# Side-chain changes in a minibinder against MobC

The target is the plasmid mobilization relaxosome protein MobC from Fusobacteriaceae.

Target sequence: MKNLSVRLNEEDYNILEIKSNALGVTKNEFIRRIIRLSVIDNIEDFNTNLKELLLLKRSLSNNINQLAKKGHNVEKFEEVKKELDELWESLNQ

Starting binder sequence: SREVRRILRAAIRFLRQAKRSGSATKRDLRVIIDIALEGAFLSDDDDEDESVREVIDLLRELIAQQ

A model of the two together, with the target as the first chain:
């Protein structure tokens, strides 16, 4: 048996407490079940897609001046930026 | 451009998976928001503009699920 220490924020700890109690198992057993029962293919695909995104973003950022077009949709860009800022703010509430 | 389309398509795939799995973190969504901003800045045709809109729509849907 290998030992693992993790730090959880208050919200995640409370969720773990509620769900493990509902199943009548220890927090450790709940974690072990989640590890075994998680949809491995979706998790691996998810992590692979995220790694791909980060590589593409770095490539794009490195070449942004060469990829830049004439600035003919500045107003449209500003509308998109405002919308995205609002979405980000809602995640922080 | 080809690079802009690639990254926007990858972002759309990621968001669709995140909707199914519920596993995207706030940090992951920050990355997607930055990609949408860069895509909107670099967009030069209607297809790229539509892709940026799709990313925004998927972000909105994902956030509403929370």
């Amino acid at each position: 048996m290998k030992n693992l220490s993790v730090r959880l924020n208050e919200e995640d700890y409370n969720i773990l407490e509620i769900k493990s109690n509902a199943l009548g198992v220890t927090k450790n057993e709940f974690i072990r079940r989640i590890i075994r029962l998680s949809v491995i293919d979706n998790i691996e695909d998810f992590n692979t897609n995220l790694k791909e995104l980060l590589l593409l973003k770095r490539s794009l950022s490195n070449n942004i001046n060469q990829l830049a077009k004439k600035g003919h949709n500045v107003e449209k860009f500003e509308e998109v930026k405002k919308e995205l800022d609002e979405l980000w703010e809602s995640l922080n509430q | 451009s080809r690079e802009v389309r690639r990254i926007l398509r990858a972002a759309i795939r990621f968001l669709r998976q995140a909707k199914r799995s519920g596993s995207a973190t706030k940090r992951d969504l920050r990355v997607i928001i930055d990609i949408a901003l860069e895509g909107a800045f670099l967009s030069d045709d209607d297809d790229e503009d539509e892709s940026v809109r799709e990313v925004i729509d998927l972000l909105r849907e994902l956030i509403a699920q929370q």

Every structure and binding outcome here comes from computation, and none from measurement.

## Helix 3 and the middle of helix 2

Is the Ile63→Val variant, changed near the end of binder helix 3, an improvement over the starting design?

Result: No, it is predicted to be on par. Valine is one carbon smaller than isoleucine, yet it rests against the same target residues, Leu87 and Leu91. Either branched side chain appears to satisfy this hydrophobic patch. The starting design remains the current lead.

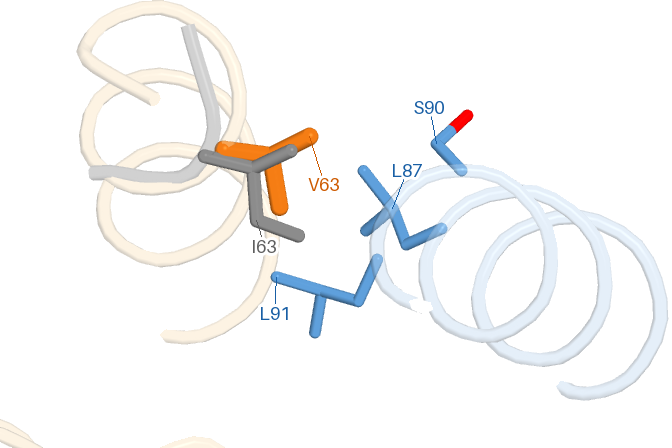
Ile63→Val beside target Leu87, Ser90 and Leu91, with the old side chain in gray, the new one in orange and target residues in blue. Here and below, any dashes link polar atoms that lie close in one sampled model; the text follows the consensus of the predictions, so the two can differ.

Is the version with Asp34→Glu, in helix 2, a better binder than the current lead?

Result: No, the prediction puts them level. Aspartate only grazes target Lys57, whereas the longer glutamate lies against it and forms a salt bridge. Nearby, binder Arg30 gains a hydrogen bond to target Asn92, while binder Lys26 lets go of target Trp88 and Asn92. These shifts may cancel, and the change is not kept.

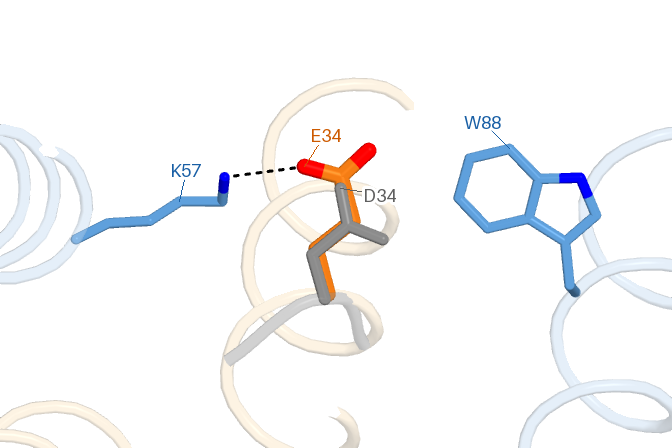
Asp34→Glu with target Lys57 and Trp88.

Would Arg20→Glu in helix 1, with Asp28→Glu and Ile35→Tyr in helix 2, give a stronger or weaker binder?

Result: Weaker, as modelled. Binder position 20 has no lasting target contact in either form, and position 28 loses its contact with target Leu50. Binder Ile35 sits against target Leu53 and Lys57; tyrosine keeps Leu53 and hydrogen-bonds to its backbone, but leaves Lys57. Lost packing may outweigh the new bond, though no single change can be blamed. All three are dropped.

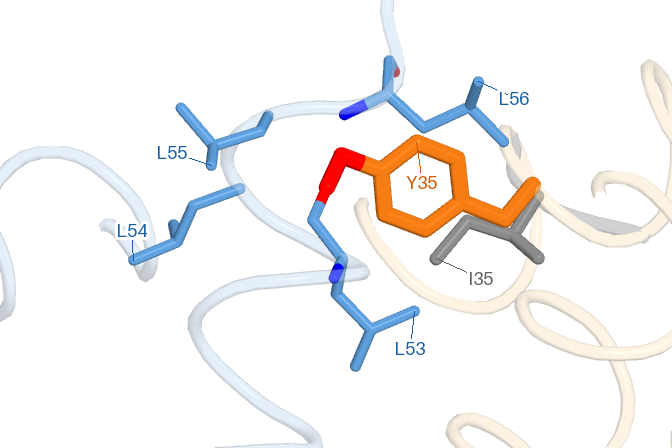
Ile35→Tyr, with the old binder overlaid on the new pose, beside target Leu53, Leu54, Leu55 and Leu56.

## Around target Lys57 and Leu60

Does binding survive Glu38→Met in helix 2, together with Ser43→Ala and Asp44→Glu in the following loop?

Result: Yes, and it is predicted to improve. Binder Glu38 touches target Leu60, with a salt bridge to Lys57 and a hydrogen bond to Ser61. Methionine lies against all three without those polar bonds, and binder Asp34 takes over the bridge to Lys57. In the binder's loop, position 43 still has no regular partner, while Glu44 reaches target Lys69 and pairs with its charge.

A flexible, nonpolar side chain plausibly suits the surface around target Leu60, but the new loop contact may also contribute. All three changes enter the current lead.

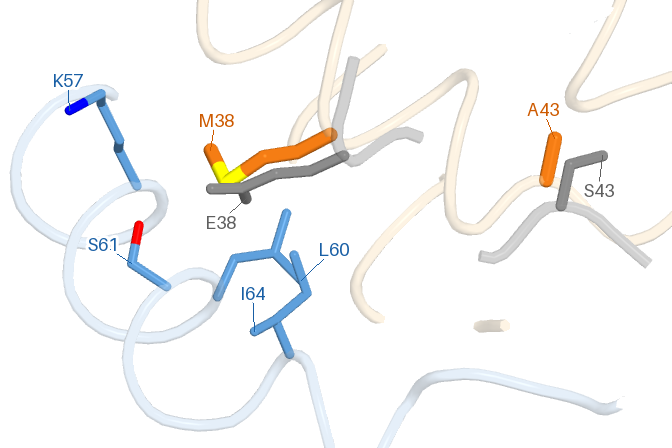
Glu38→Met and Ser43→Ala with target Lys57, Leu60, Ser61 and Ile64.

Consider Asp34→Glu again, now alongside binder Met38. Does it raise, lower or preserve binding?

Result: It preserves predicted binding. Aspartate already forms a salt bridge with target Lys57 in this background, and glutamate does the same. With the charge paired, the extra length seems to offer little, so Asp34 stays.

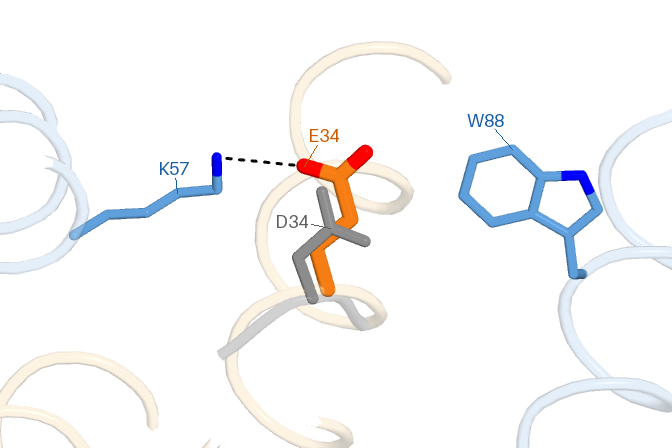
Asp34→Glu shown against target Lys57 and Trp88.

Do Arg13→Ala in helix 1 and Leu29→Phe and Leu37→Tyr in helix 2 make the binder stickier?

Result: No, it is expected to be less sticky. Alanine cannot make the salt bridge to target Glu52 or the hydrogen bond to target Asn49 that binder Arg13 provides. The aromatic replacements simply keep the leucines' partners: target Leu91 for position 29, and target Lys81 and Leu84 for position 37. Losing the arginine is a likely cost, although it is not tested alone. The variant is set aside.

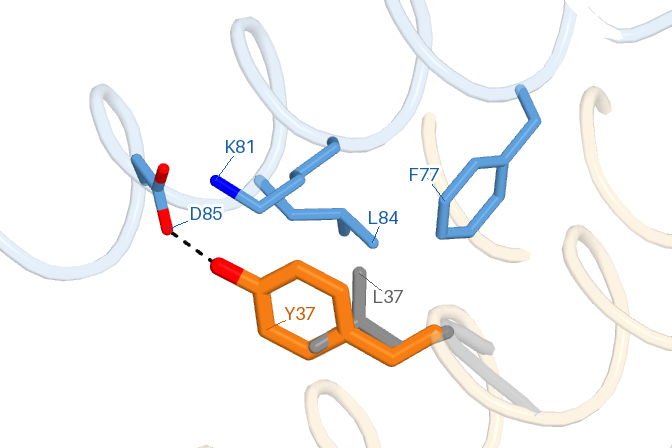
Leu37→Tyr with target Phe77, Lys81, Leu84 and Asp85.

Is the variant with Ser1→Ala at the binder's N-terminus and Asp34→His in helix 2 an improvement?

Result: No, it is a large predicted step backward. Binder Ser1 has only a faint contact with target Leu67 to lose. Histidine at position 34 touches target Lys57 and Trp88 but forms no salt bridge. Since both acidic residues serve here, the missing negative charge is the likelier cause, though the paired change leaves room for doubt. Neither is kept.

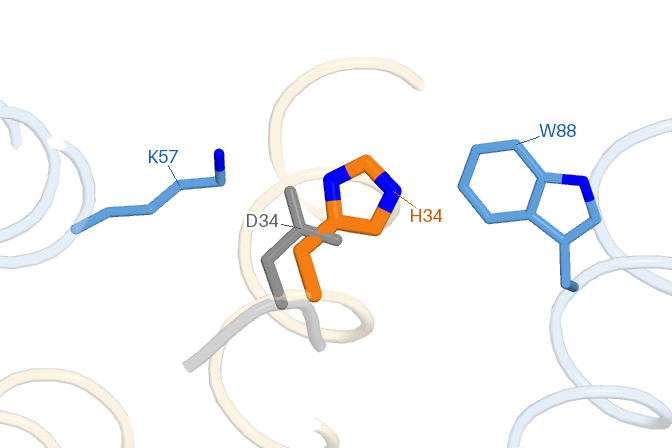
Asp34→His with target Lys57 and Trp88.

Is the version with Ile7→Thr, in helix 1, a better binder than the current lead?

Result: Yes, it is computed to be the better binder. The smaller threonine keeps isoleucine's contacts with target Leu56 and Leu60 and gives up Lys57. One turn away, binder Glu3 now settles against target Leu60, hydrogen-bonding to its backbone and to target Ser59. Less bulk at position 7 may let the start of the helix seat more closely. Thr7 is carried forward.

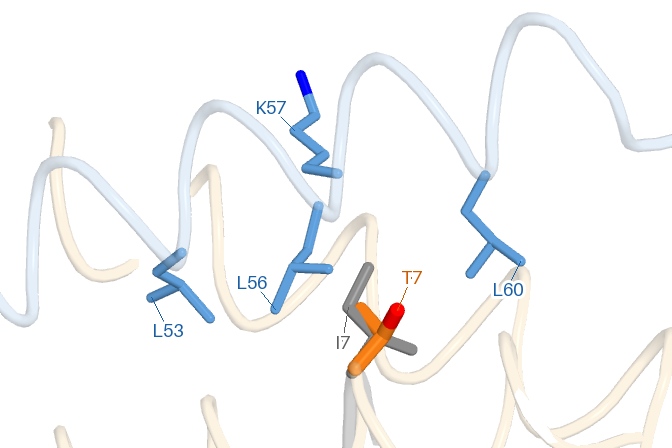
Ile7→Thr with target Leu53, Leu56, Lys57 and Leu60.

Would Met38→Gln in helix 2, with the loop changes Ser23→Gly and Glu44→Asp, give a stronger or weaker binder?

Result: Weaker, by prediction. Binder Met38 spans target Leu60, Ser61 and Ile64; glutamine keeps Leu60 and hydrogen-bonds to Ser61, but loses Ile64. Binder position 23 remains marginal, and Asp44 retains contact with target Lys69, adding a salt bridge. The effects cannot be separated, but they fit a preference for a nonpolar residue at 38. The current lead stands.

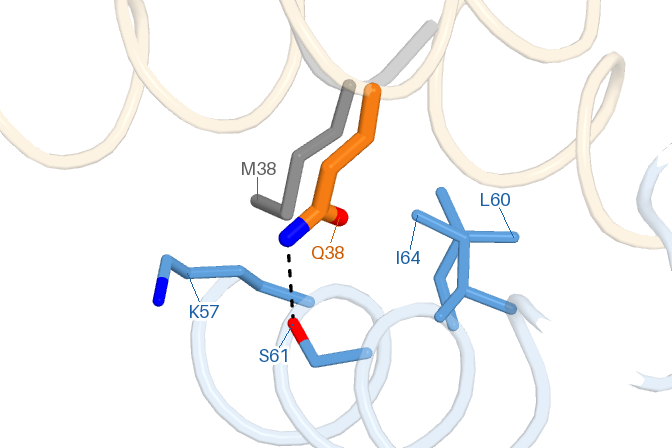
Met38→Gln with target Lys57, Leu60, Ser61 and Ile64.

## The patches at target Phe46 and Phe77

Does binding survive Phe14→Tyr, in helix 1, intact?

Result: No, it is predicted to weaken. Both rings lie against target Phe46, Leu50 and Leu53, so the local contacts do not explain the drop. One possibility is that the added hydroxyl must shed water in a hydrophobic patch that offers no hydrogen bond in return. Phe14 stays.

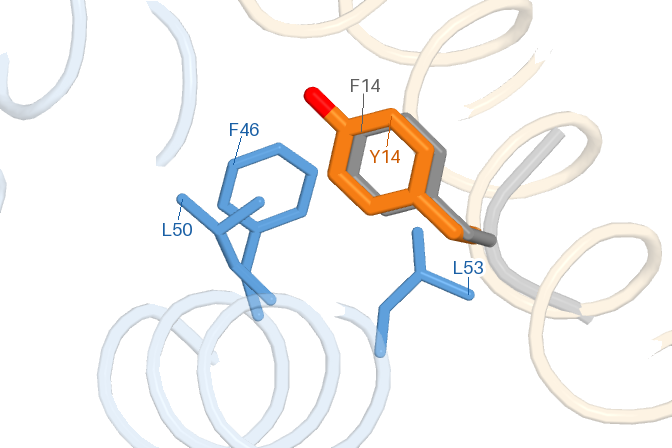
Phe14→Tyr with target Phe46, Leu50 and Leu53.

Consider Leu37→Ile in helix 2. Does it raise, lower or preserve binding?

Result: It preserves binding as modelled. Isoleucine keeps leucine's contacts with target Lys81 and Leu84 and also reaches Phe77, while binder Ile56 slips off target Val80. The site seems to accept either arrangement of the same hydrocarbon bulk. The current lead retains Leu37.

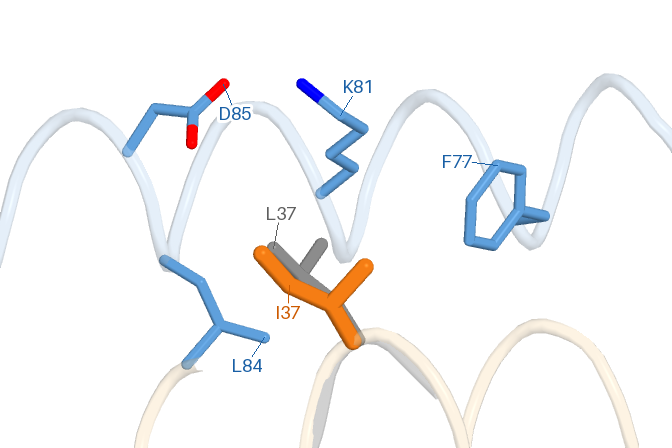
Leu37→Ile with target Phe77, Lys81, Leu84 and Asp85.

Do Glu3→Tyr in helix 1 and Ala40→Phe in helix 2 make the binder stickier?

Result: No, it is predicted to be far less sticky. Binder Glu3 hydrogen-bonds to target Ser59, Asn63 and the Leu60 backbone, whereas tyrosine merely brushes that area. Binder Phe40 extends alanine's contact with target Val80 to Lys76 and Phe77, but the salt bridge from binder Asp49 to target Lys76 disappears. Lost polar bonds, crowding at position 40 or both could be responsible. Both changes are discarded.

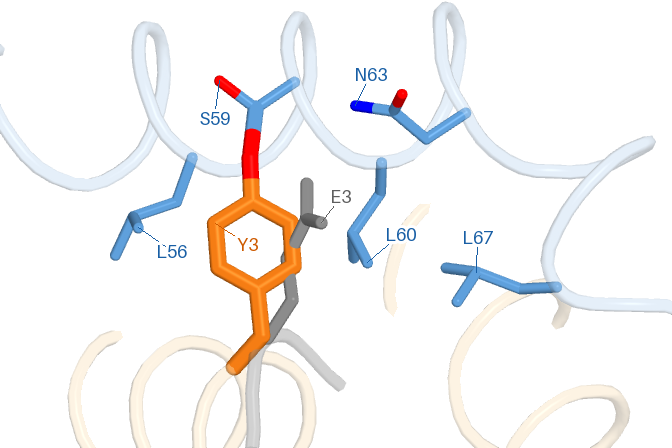
Glu3→Tyr with target Leu56, Ser59, Leu60, Asn63 and Leu67.

Is the variant with Ser21→Val in helix 1 and Ile32→Val in helix 2 an improvement?

Result: No, its computed binding is on par. Binder position 21 trades contact with target Ile40 for a light touch on Phe46, and the shortened side chain at 32 only just reaches target Leu53. Neither original contact appears essential. The current lead is unchanged.

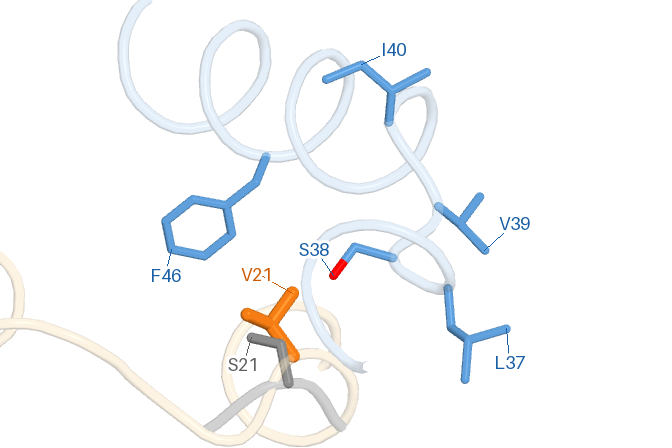
Ser21→Val with target Leu37, Ser38, Val39, Ile40 and Phe46.

Is the version with Phe14→Ile in helix 1 and Ile33→Glu in helix 2 a better binder?

Result: No, it is expected to bind about equally. Binder Ile14 keeps target Phe46 and Leu53 and exchanges Leu50 for Asn49. Binder Glu33 still lies along target Leu84 and Trp88, and adds a hydrogen bond to the tryptophan, whose ring NH can donate to a carboxylate. The changes may each be neutral or may offset one another, and neither is adopted.

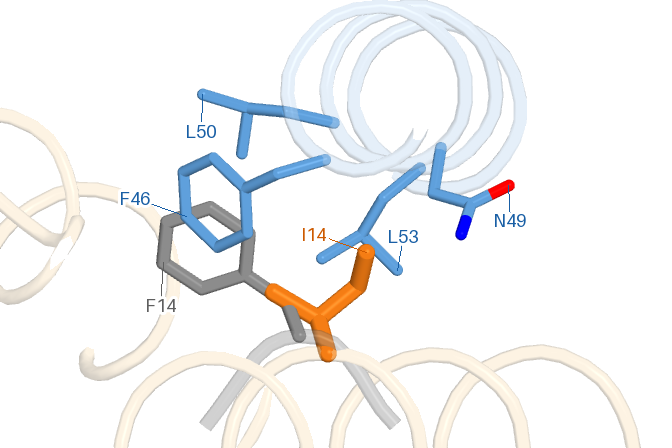
Phe14→Ile with target Phe46, Asn49, Leu50 and Leu53.

Would Phe14→Leu on its own give a stronger or weaker binder?

Result: Neither; predicted binding is comparable. Leucine covers target Phe46, Leu50 and Leu53 as phenylalanine does, and also meets Asn49. Read with the tyrosine and isoleucine variants, this suggests that the patch needs a nonpolar side chain, which does not have to be aromatic. Phe14 remains in place.

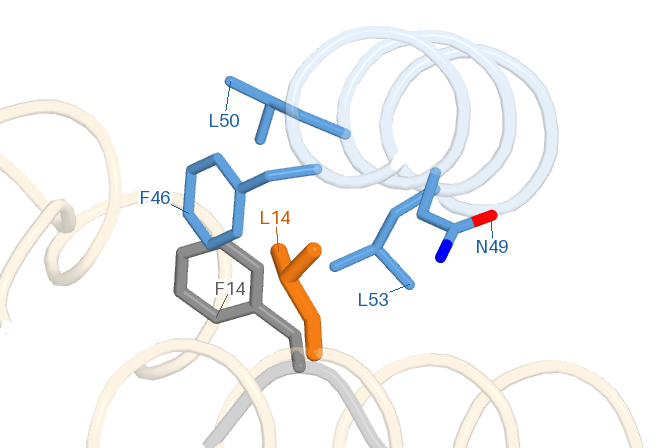
Phe14→Leu with target Phe46, Asn49, Leu50 and Leu53.

## The end of helix 2 and the flanking helices

Does binding survive Leu37→Arg, Ala40→Glu and Leu42→Phe, all in helix 2, intact?

Result: No, predicted binding weakens greatly. In the current lead, these positions cover a largely hydrophobic surface: 37 meets target Lys81 and Leu84, 40 meets target Val80, and 42 meets target Leu60, Ile64, Leu67 and Ala68. The variant cannot be placed reliably on the target, so its contacts are unknown. New charges and extra bulk may disrupt the fit. None of the changes is kept.

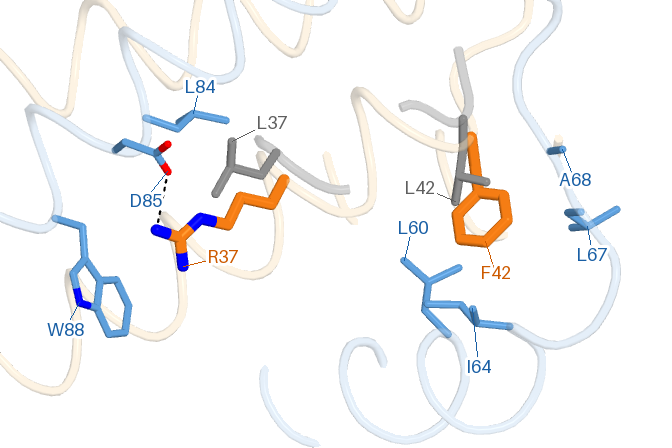
Leu42→Phe and Leu37→Arg with target Leu60, Ile64, Leu67, Ala68, Leu84, Asp85 and Trp88.

Consider Phe41→Leu with Leu42→Ala, at the end of helix 2. Does the pair raise, lower or preserve binding?

Result: It raises predicted binding. Binder Leu41 keeps target Ile64 and Phe77 and adds Ala68, while binder Ala42 retains only target Leu67 from leucine's broad footprint. Next to them, binder Ala40 gains target Phe77, and binder Ala43 forms a backbone-to-backbone hydrogen bond with target His72.

Smaller side chains may let the helix end and loop draw closer to the target. The credit belongs to the pair, and both changes join the current lead.

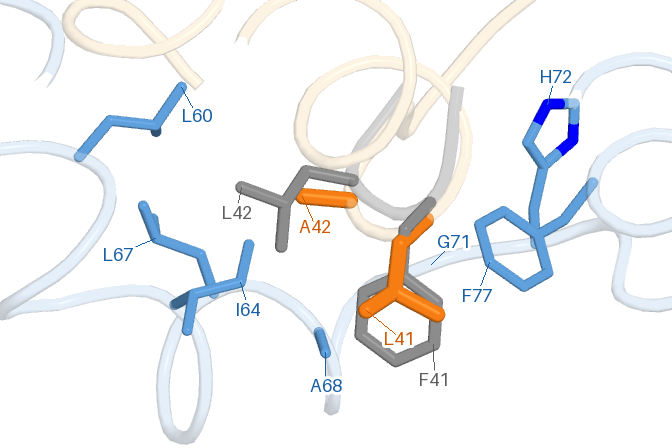
Phe41→Leu and Leu42→Ala with target Leu60, Ile64, Leu67, Ala68, Gly71, His72 and Phe77.

Does Val4→Ser, early in helix 1, make the binder stickier?

Result: No, it is modelled as less sticky. Valine only skims target Leu60 and Leu67, and serine skims Leu60 alone, so the contacts explain little. Valine may help shield this nonpolar edge from water. Val4 is retained.

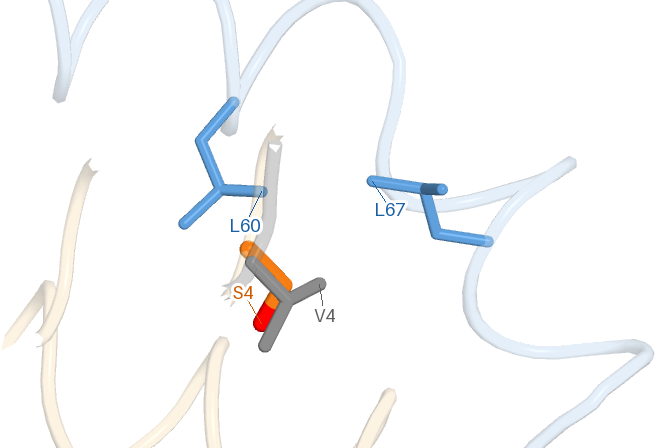
Val4→Ser with target Leu60 and Leu67.

Is the Ile56→Val variant, changed in helix 3, an improvement over the current lead?

Result: No, it is predicted to be on par. Valine stays against target Glu83 and Leu84 but no longer reaches Val80. Meanwhile, binder Asp45 and Asp49 gain contacts with target His72, which may compensate. The change is not carried forward.

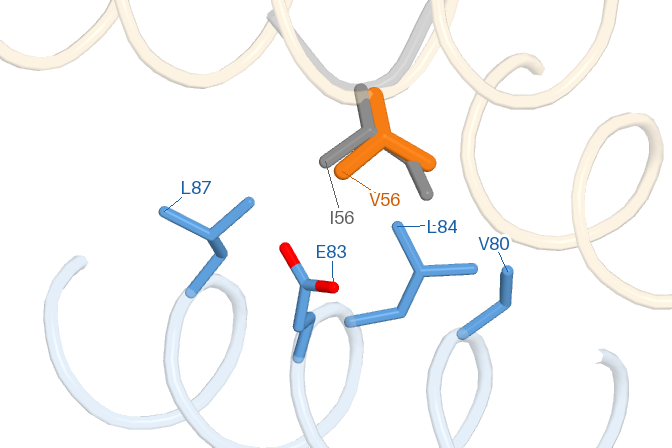
Ile56→Val with target Val80, Glu83, Leu84 and Leu87.

## The whole interface

The best design overall carries Ile7→Thr, Glu38→Met, Phe41→Leu, Leu42→Ala, Ser43→Ala and Asp44→Glu. It is predicted to bind far better than the starting design, and its interface is modelled with confidence.

Final binder sequence: SREVRRTLRAAIRFLRQAKRSGSATKRDLRVIIDIALMGALAAEDDDEDESVREVIDLLRELIAQQ

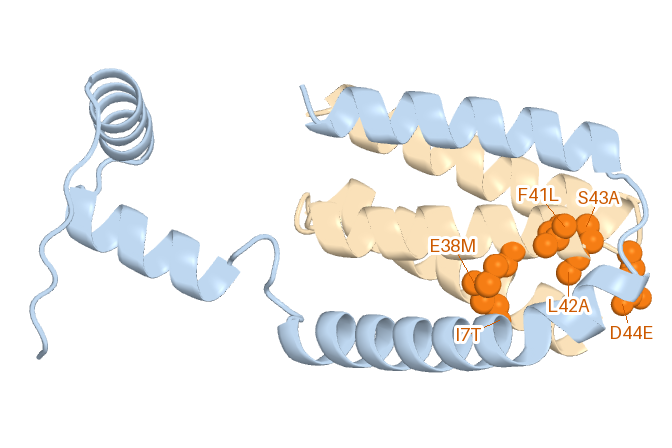
The final complex, with the target in pale blue, the binder in pale orange and side chains that differ from the start as orange spheres.

The predictions favor a mostly nonpolar contact surface along binder helix 2, with side chains of modest size toward its end. Binder Met38 covers target Leu60 and Ile64, leucine or isoleucine at 37 meets target Leu84, and Ala40 fits against target Phe77 and Val80. Binder Leu41 and Ala42 together do better than their larger predecessors, perhaps by letting the loop reach target His72.

On binder helix 1, they favor valine over serine at 4, threonine over isoleucine at 7, and phenylalanine or leucine at 14, facing target Phe46, Leu50 and Leu53. On helix 3, either position 56 or position 63 accepts valine in place of isoleucine.

They also appear to favor keeping particular polar partners, although the evidence comes from combined changes: an acid at binder position 34 for target Lys57, binder Arg13 for target Glu52, and binder Glu3 for target Ser59 and Asn63.

The clearest things to avoid in the binder are tyrosine at 14 and serine at 4, each of which lowers predicted binding by itself. The largest predicted losses come from combinations that remove the acid at 34, put aromatic rings at 3 and 40, or add charges at 37 and 40 with more bulk at 42. Tyrosine at 35 or 37 and glutamine at 38 also appear only in poorer combinations. Against this target, the predictions favor snug nonpolar packing with those polar partners left in place.